# A nanobody against a D-alanyl carrier protein

The target is a D-alanyl carrier protein from Eubacteriales, one of a family of small bacterial proteins that shuttle D-alanine for cell envelope modification. The binding site spans helical surface and neighboring loops.

Target sequence: MEEQIIAMLGDICGADPGEIQPDTALFDEGILDSFGLVQLIVALEEAFGVALDPAELERAQMATPDAIAATVRAAQG

Starting binder, a 120-residue nanobody: QVQLQESGGGLVQAGGSLRLSCAASGSSISDHVMGWYRQAPGKQRELLASISPEGSTFYADSVKDRFTISRDNAKNTVYLQINSLKPEDTAVYYCNSLYDTGYGPFEVYWGQGTQVTVSS

The two are predicted to dock like this:
């Protein structure tokens, strides 16, 4: 899961996946912004069969690949 | 808080074009990520196009080359030009706004939608 999320971040945000670690601070390092977040949410919903409402998400839940993975797993049940 | 109102939908023949508008009120959308989605009956809502505050754009593959998103921050309005329309483009079209406050939950707003119907 985490490797898929890192690959998605590379594609959506134009970042080298080799530069992204599971604990990389995506917003603080400028890798992920609101524009990328919209695309990432759609990609996560399609790939993992979940519903993610950005109005119910905390910024911290999307701040690292590890946090994103935990958020997706919680949405899967 | 932001209120979004879509307009410009209607009935159009296949091959036709429409320009959808999304007028925002309450607060400025100049620093929001704006998007257009559509939902056909019995289907999930799908992202069609998104535009950043800086003017960068994203398009879903299904509408790439036919749809164009733009924004006019002076008018607090976002547009979607939809060309070469097909019957499968028939749906309710929704405007969306997202703003990252830098902490806590994201600010997300939706319009009520405008119907686009494409006849063969």
């Amino acid at each position: 899961m985490e490797e898929q999320i890192i690959a998605m971040l590379g594609d959506i945000c134009g970042a080298d996946p080799g530069e992204i670690q599971p604990d990389t601070a995506l917003f603080d390092e400028g890798i992920l912004d609101s524009f990328g977040l919209v695309q990432l949410i759609v990609a996560l919903e399609e790939a993992f069969g979940v519903a993610l409402d950005p109005a119910e998400l905390e910024r911290a839940q999307m701040a690292t690949p590890d946090a994103i993975a935990a958020t997706v797993r919680a949405a899967q049940g | 808080q932001v209120q979004l109102q879509e307009s410009g939908g209607g009935l159009v023949q296949a091959g036709g074009s429409l320009r959808l508008s999304c007028a925002a009120s309450g607060s400025s959308i100049s620093d929001h990520v704006m998007g257009w989605y559509r939902q056909a009956p019995g289907k999930q809502r799908e992202l069609l196009a998104s535009i950043s505050p800086e003017g960068s754009t994203f398009y879903a593959d299904s509408v790439k080359d036919r749809f164009t998103i733009s924004r006019d921050n002076a008018k607090n309005t976002v547009y979607l030009q939809i060309n070469s329309l097909k019957p499968e483009d028939t749906a309710v079209y929704y405007c969306n706004s997202l703003y990252d406050t830098g902490y806590g939950p994201f600010e997300v707003y939706w319009g009520q939608g405008t119907q686009v119907t494409v006849s063969s």

Numbering is sequential along each chain, without an antibody numbering scheme. One stretch of the target's site includes Asp33, Ser34, Phe35, Leu37 and Gln39; another includes Pro54, Ala55, Leu57, Glu58 and Arg59. All structures and substitution effects here are inferred by computation, and none is measured. Each round alters the binder, starting from the running best.

## The CDR loops across the site

Round 1 changes isoleucine 51 to serine and phenylalanine 106 to glutamate. Ile51 only grazes target Phe35, while Phe106, in CDR3, lies against target Phe27, Leu37, Pro54, Leu57 and Arg59. Our calculations indicate that the pair disfavors complex formation. Ser51 remains peripheral, Glu106 finds no stable partner, and the binder shifts, losing its salt bridge and backbone hydrogen bond to target Arg59. A charge probably suits this largely nonpolar patch poorly, though neither substitution is tested alone.

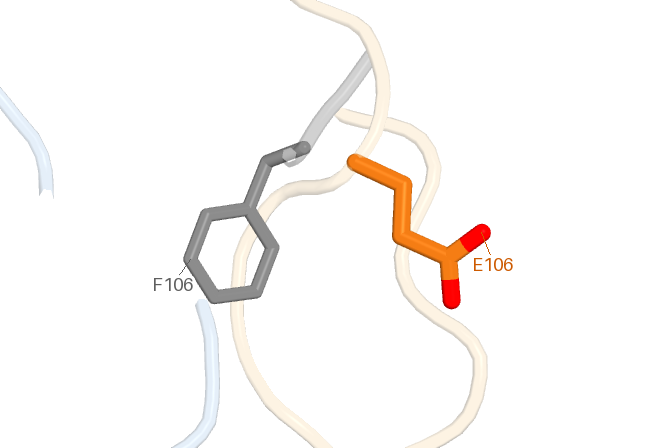
Phenylalanine 106 to glutamate, with the old binder overlaid on the new pose: old side chains are gray, new ones orange and target residues blue, though none is near enough to draw here. Each close-up shows one of several predicted models, with close polar atoms joined by dashes; the text goes by what most predictions agree on, which may be fewer bonds.

Round 2 changes glycine 104 to tyrosine and phenylalanine 106 to isoleucine. Gly104 makes the backbone hydrogen bond to target Arg59, and Phe106 covers the nonpolar patch. In predicted binding, the variant badly underperforms the running best. Tyr104 meets target Glu58 and hydrogen-bonds to Arg59, but Ile106 merely skims the patch. Losing the ring, the glycine's flexibility or both may be responsible.

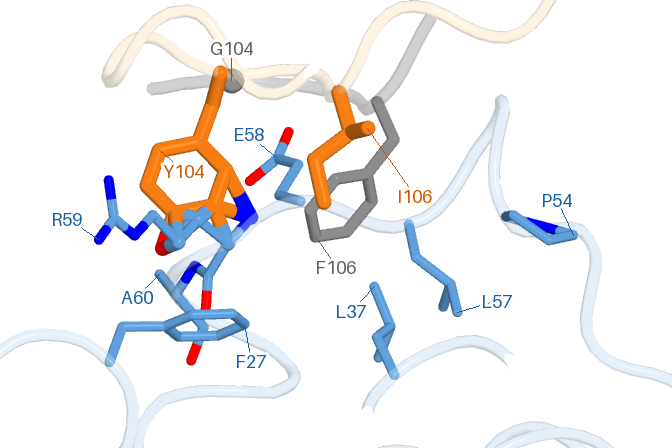
Phenylalanine 106 to isoleucine and glycine 104 to tyrosine, with target residues including Phe27, Leu37, Glu58 and Arg59.

Round 3 changes valine 33 to isoleucine in CDR1, where the valine rests on target Ser34 and Phe35. The computed effect on binding is unfavorable. Ile33 keeps both partners, so perhaps there is little room for its extra carbon.

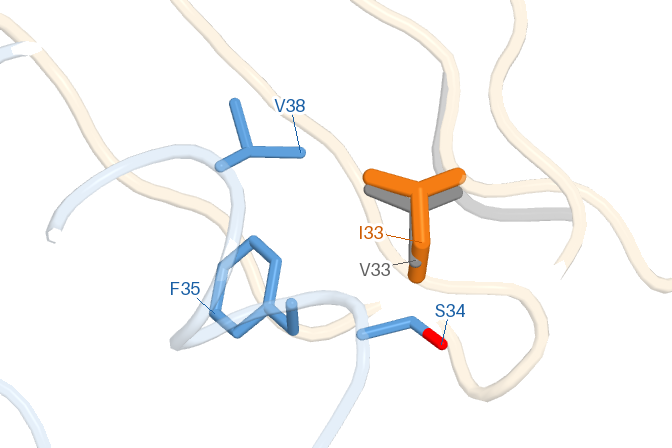
Valine 33 to isoleucine, beside target Ser34, Phe35 and Val38.

Round 4 changes serine 52 to leucine, glycine 104 to lysine, phenylalanine 106 to leucine and valine 108 to isoleucine. The originals contact, respectively, target Phe35, Arg59, the patch around Leu37, and Pro54 with Ala55. Taken together, the four are predicted to hurt binding severely. No reliable bound arrangement emerges, so we cannot read new contacts or single out a cause.

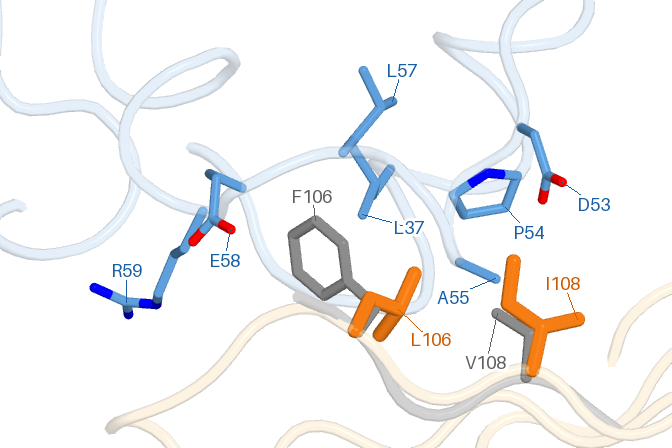
Phenylalanine 106 to leucine and valine 108 to isoleucine, overlaid on the earlier pose near target Leu37, Pro54, Ala55 and Arg59.

## Around target Phe35 and Arg59

Round 5 changes threonine 57 to tryptophan, at a CDR2 position that just brushes target Phe35. For this substitution, modelled binding is steady. Trp57 is equally marginal, which suggests its bulk lies outside the interface.

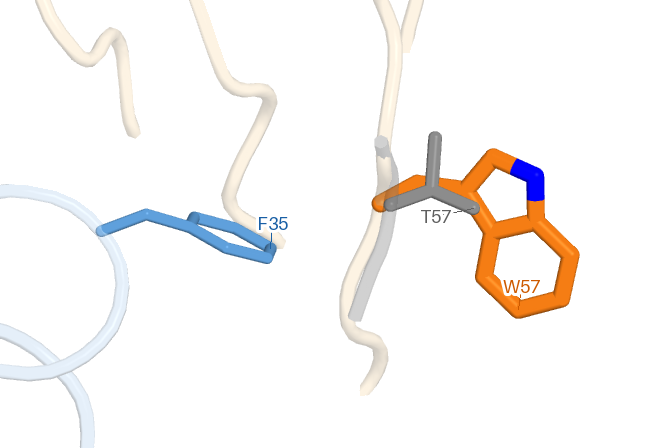
Threonine 57 to tryptophan, near target Phe35.

Round 6 changes tyrosine 103 to lysine; the tyrosine has only glancing contact with target Arg59. The prediction flags little or no change in affinity. Lys103 also hardly reaches Arg59, probably too little for the like charges to matter.

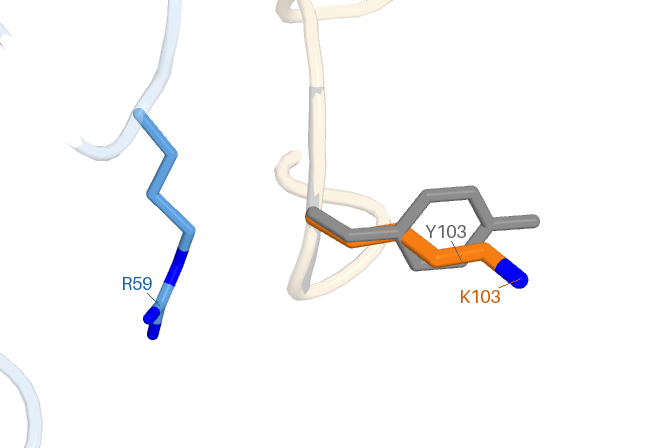
Tyrosine 103 to lysine, near target Arg59.

Round 7 changes phenylalanine 58 to threonine, replacing a ring that sits against target Phe35 and Gln39. Our calculations indicate that this is neutral toward complex formation. Thr58 keeps both contacts, so an aromatic ring appears dispensable here.

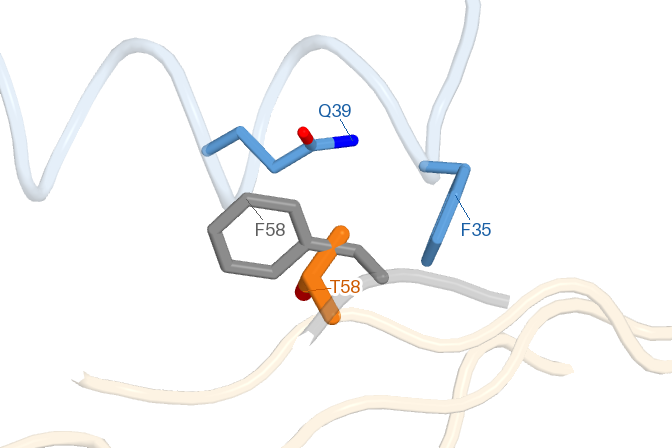
Phenylalanine 58 to threonine, with target Phe35 and Gln39.

Round 8 changes phenylalanine 58 to valine and valine 108 to phenylalanine. The first touches target Phe35 and Gln39, the second Pro54 and Ala55. The variant's expected binding falls short of the running best. Both positions keep their partners, but binder Leu98 loses target Pro54. Since position 58 accepts the similarly sized threonine, bulk at 108 is the likelier, though unproven, cause.

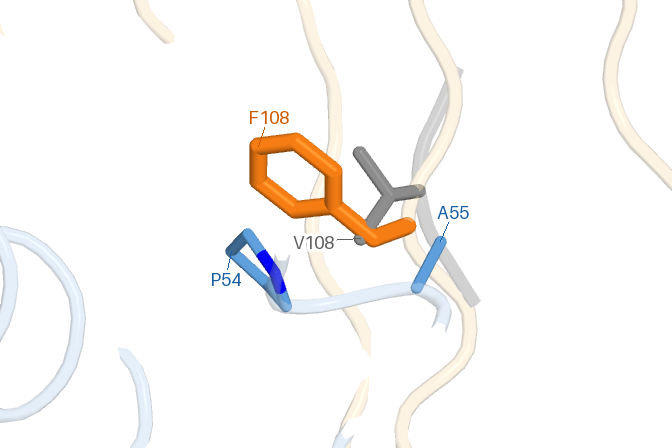
Valine 108 to phenylalanine, against target Pro54 and Ala55.

Round 9 changes proline 105 to histidine, where the proline leans on target Glu58. The computed effect on binding is favorable, and this variant becomes the running best. His105 only skims target Leu57 and Arg59, and binder Phe106 loses Leu57. The contacts do not explain the gain; removing proline might let the loop relax.

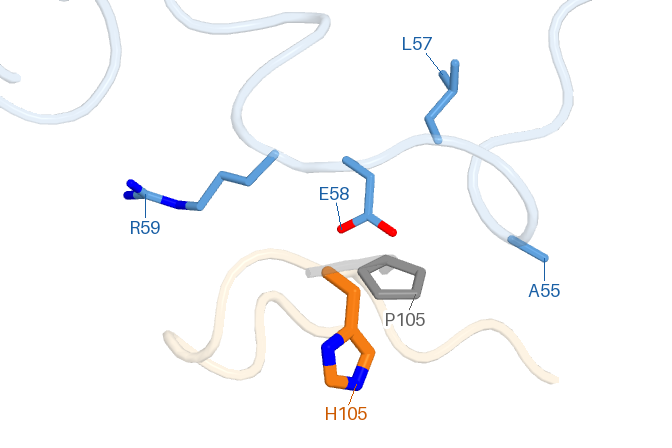
Proline 105 to histidine, near target Ala55, Leu57, Glu58 and Arg59.

Round 10 changes aspartate 100 to glutamate. Consider the salt bridge that this aspartate makes with target Arg59: lengthening the acid is predicted to leave binding about the same, so Asp100 stays. Glu100 preserves the bridge, while binder Ser50 gains target Phe35 and His105 gains Glu58. Either acid evidently reaches the arginine.

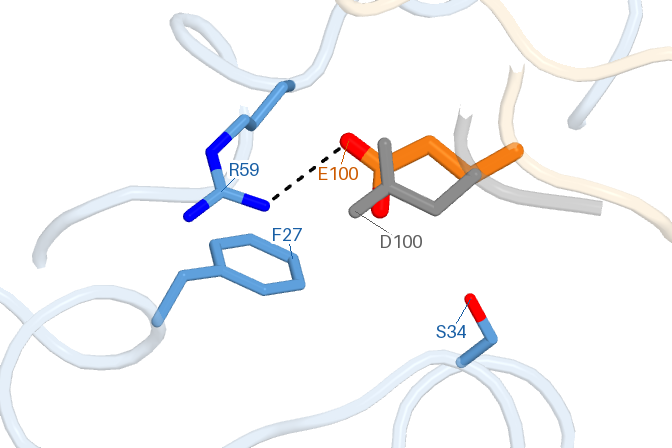
Aspartate 100 to glutamate, with target Phe27, Ser34 and Arg59.

Round 11 changes serine 52 to threonine, where the serine nestles against target Phe35. For this substitution, predicted binding is much lower. No trustworthy pose is found, as in round 4, which also enlarged this residue. The space may be too tight for even one more methyl group.

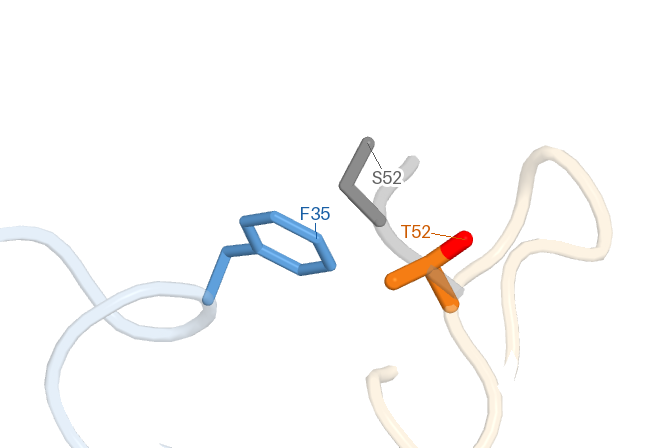
Serine 52 to threonine, beside target Phe35.

## The faces of CDR1, CDR2 and CDR3

Round 12 changes serine 56 to lysine and phenylalanine 106 to tyrosine. Ser56 touches target Phe35, and Phe106 now contacts Leu37 and Arg59. The prediction flags a possible affinity gain, and both substitutions enter the running best. Lys56 keeps Phe35 and adds a salt bridge to target Asp33. Tyr106 holds Leu37, while binder Leu47 and Leu98 lose target Val38 and Ser34, respectively. The new charge pair is a plausible reason, but the two effects are not separated.

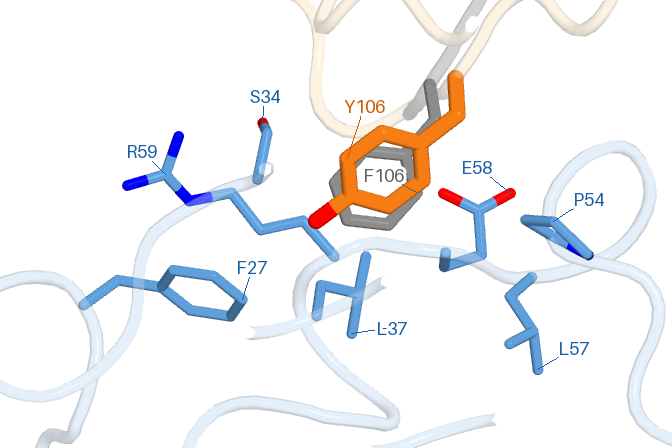
Phenylalanine 106 to tyrosine, with target residues including Phe27, Ser34, Leu37 and Arg59.

Round 13 changes phenylalanine 58 to tyrosine and aspartate 100 to glutamate. The ring contacts target Phe35 and Gln39, and the acid pairs with Arg59. Our calculations indicate essentially unchanged complex formation, and neither is retained. All those contacts persist, and binder His105 gains target Glu58. Both substitutions conserve the local chemistry, which probably explains the tie.

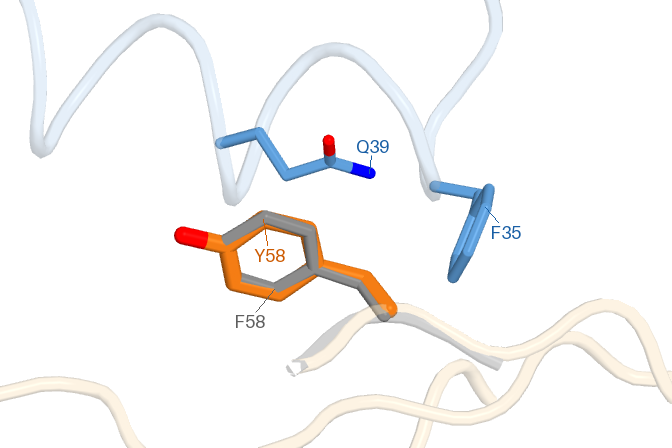
Phenylalanine 58 to tyrosine, against target Phe35 and Gln39.

Round 14 changes valine 33 to serine and tyrosine 106 to phenylalanine. Val33 rests on target Ser34 and Phe35, and Tyr106 on Leu37. In modelled binding, the variant trails far behind the running best. Ser33 hydrogen-bonds to target Ser34 and the Phe35 backbone, and Phe106 reaches Phe27, Leu37 and Arg59. Since Phe106 served in earlier running bests, suspicion falls on Ser33, whose hydrogen bonds may not repay the lost nonpolar packing.

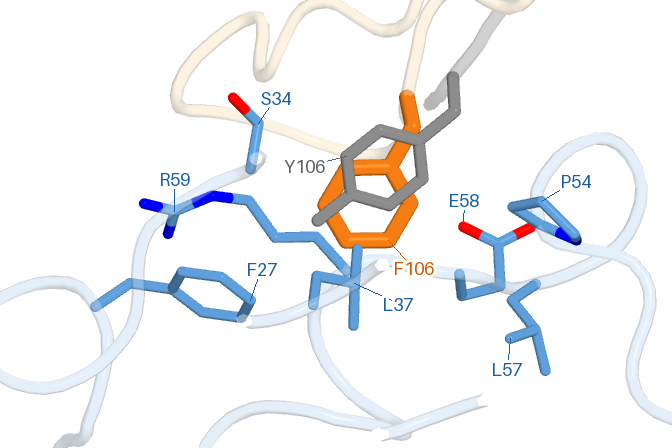
Tyrosine 106 to phenylalanine, with target residues including Phe27, Leu37, Pro54 and Arg59.

Round 15 changes lysine 56 to arginine, phenylalanine 58 to tyrosine, aspartate 100 to glutamate and histidine 105 to threonine. Lys56 contacts target Asp33 and Phe35, Phe58 meets Phe35 and Gln39, Asp100 pairs with Arg59, and His105 grazes Leu57 and Glu58. The computed effect on binding is favorable, and all four are carried forward. Those contacts survive, and Glu100 adds a hydrogen bond to target Ser34. Because Tyr58 with Glu100 was neutral before, the gain may involve Arg56, Thr105 or the combination.

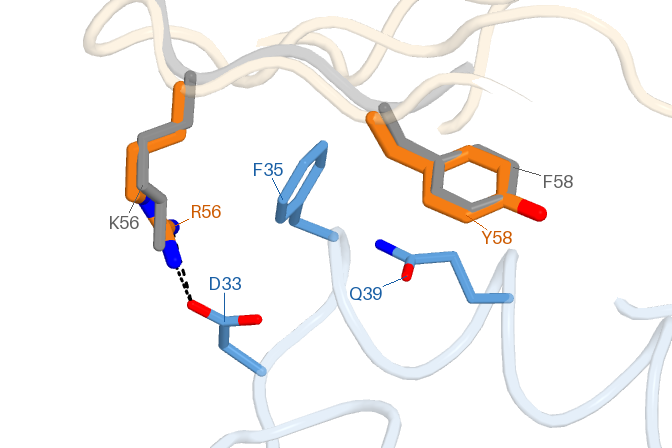
Phenylalanine 58 to tyrosine and lysine 56 to arginine, with target Asp33, Phe35 and Gln39.

Round 16 changes valine 33 to phenylalanine, again at the contact with target Ser34 and Phe35. This substitution is expected to hurt binding greatly. Phe33 keeps both partners, while binder Tyr106 trades target Arg59 for Pro54. The ring probably crowds a space that valine already fills.

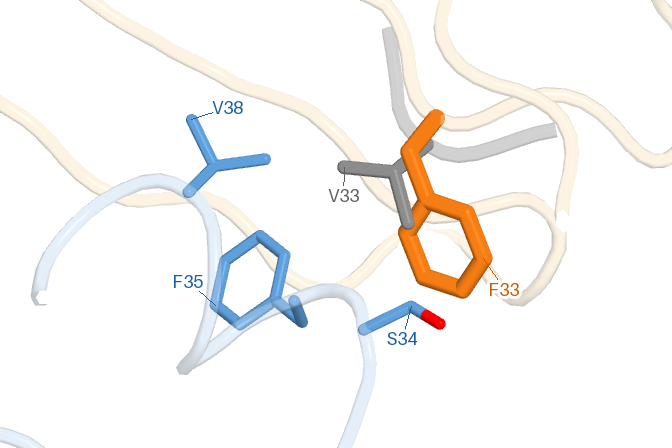
Valine 33 to phenylalanine, beside target Ser34, Phe35 and Val38.

## The interface as a whole

The overall best comes from round 15. It carries Arg56, Tyr58, Glu100, Thr105 and Tyr106, has a confidently modelled interface, and is predicted to bind far better than the start.

Final sequence: QVQLQESGGGLVQAGGSLRLSCAASGSSISDHVMGWYRQAPGKQRELLASISPEGRTYYADSVKDRFTISRDNAKNTVYLQINSLKPEDTAVYYCNSLYETGYGTYEVYWGQGTQVTVSS

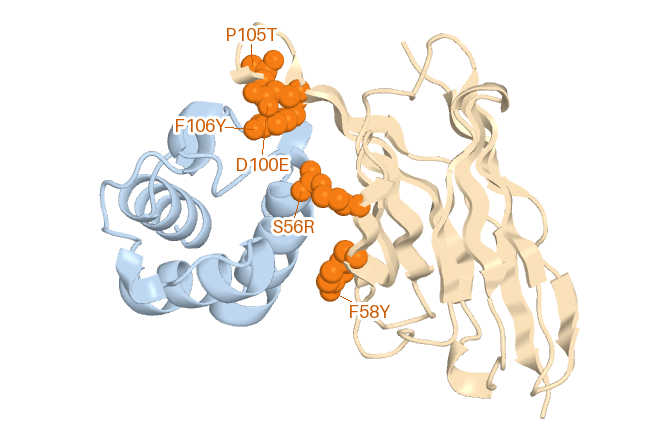
The final complex, with the target pale blue, the binder pale orange and side chains that differ from the start as orange spheres.

The predictions favor a close fit around target Phe35, with valine at binder position 33 and serine at 52. They favor complementary charges on either side: a base at 56 for target Asp33 and an acid at 100 for target Arg59, whose backbone pairs with binder Gly104. An aromatic ring at 106 suits target Leu37, and binder Leu98 and Val108 cover target Pro54. Positions 57, 58 and 103 appear tolerant, and histidine at 105 is preferred to proline, with threonine also present in the best design.

The predictions most clearly discourage enlarging 33 or 52. With less certainty, because these substitutions came in groups, they also discourage serine at 33, replacing Gly104, giving up the ring at 106 and adding bulk at 108.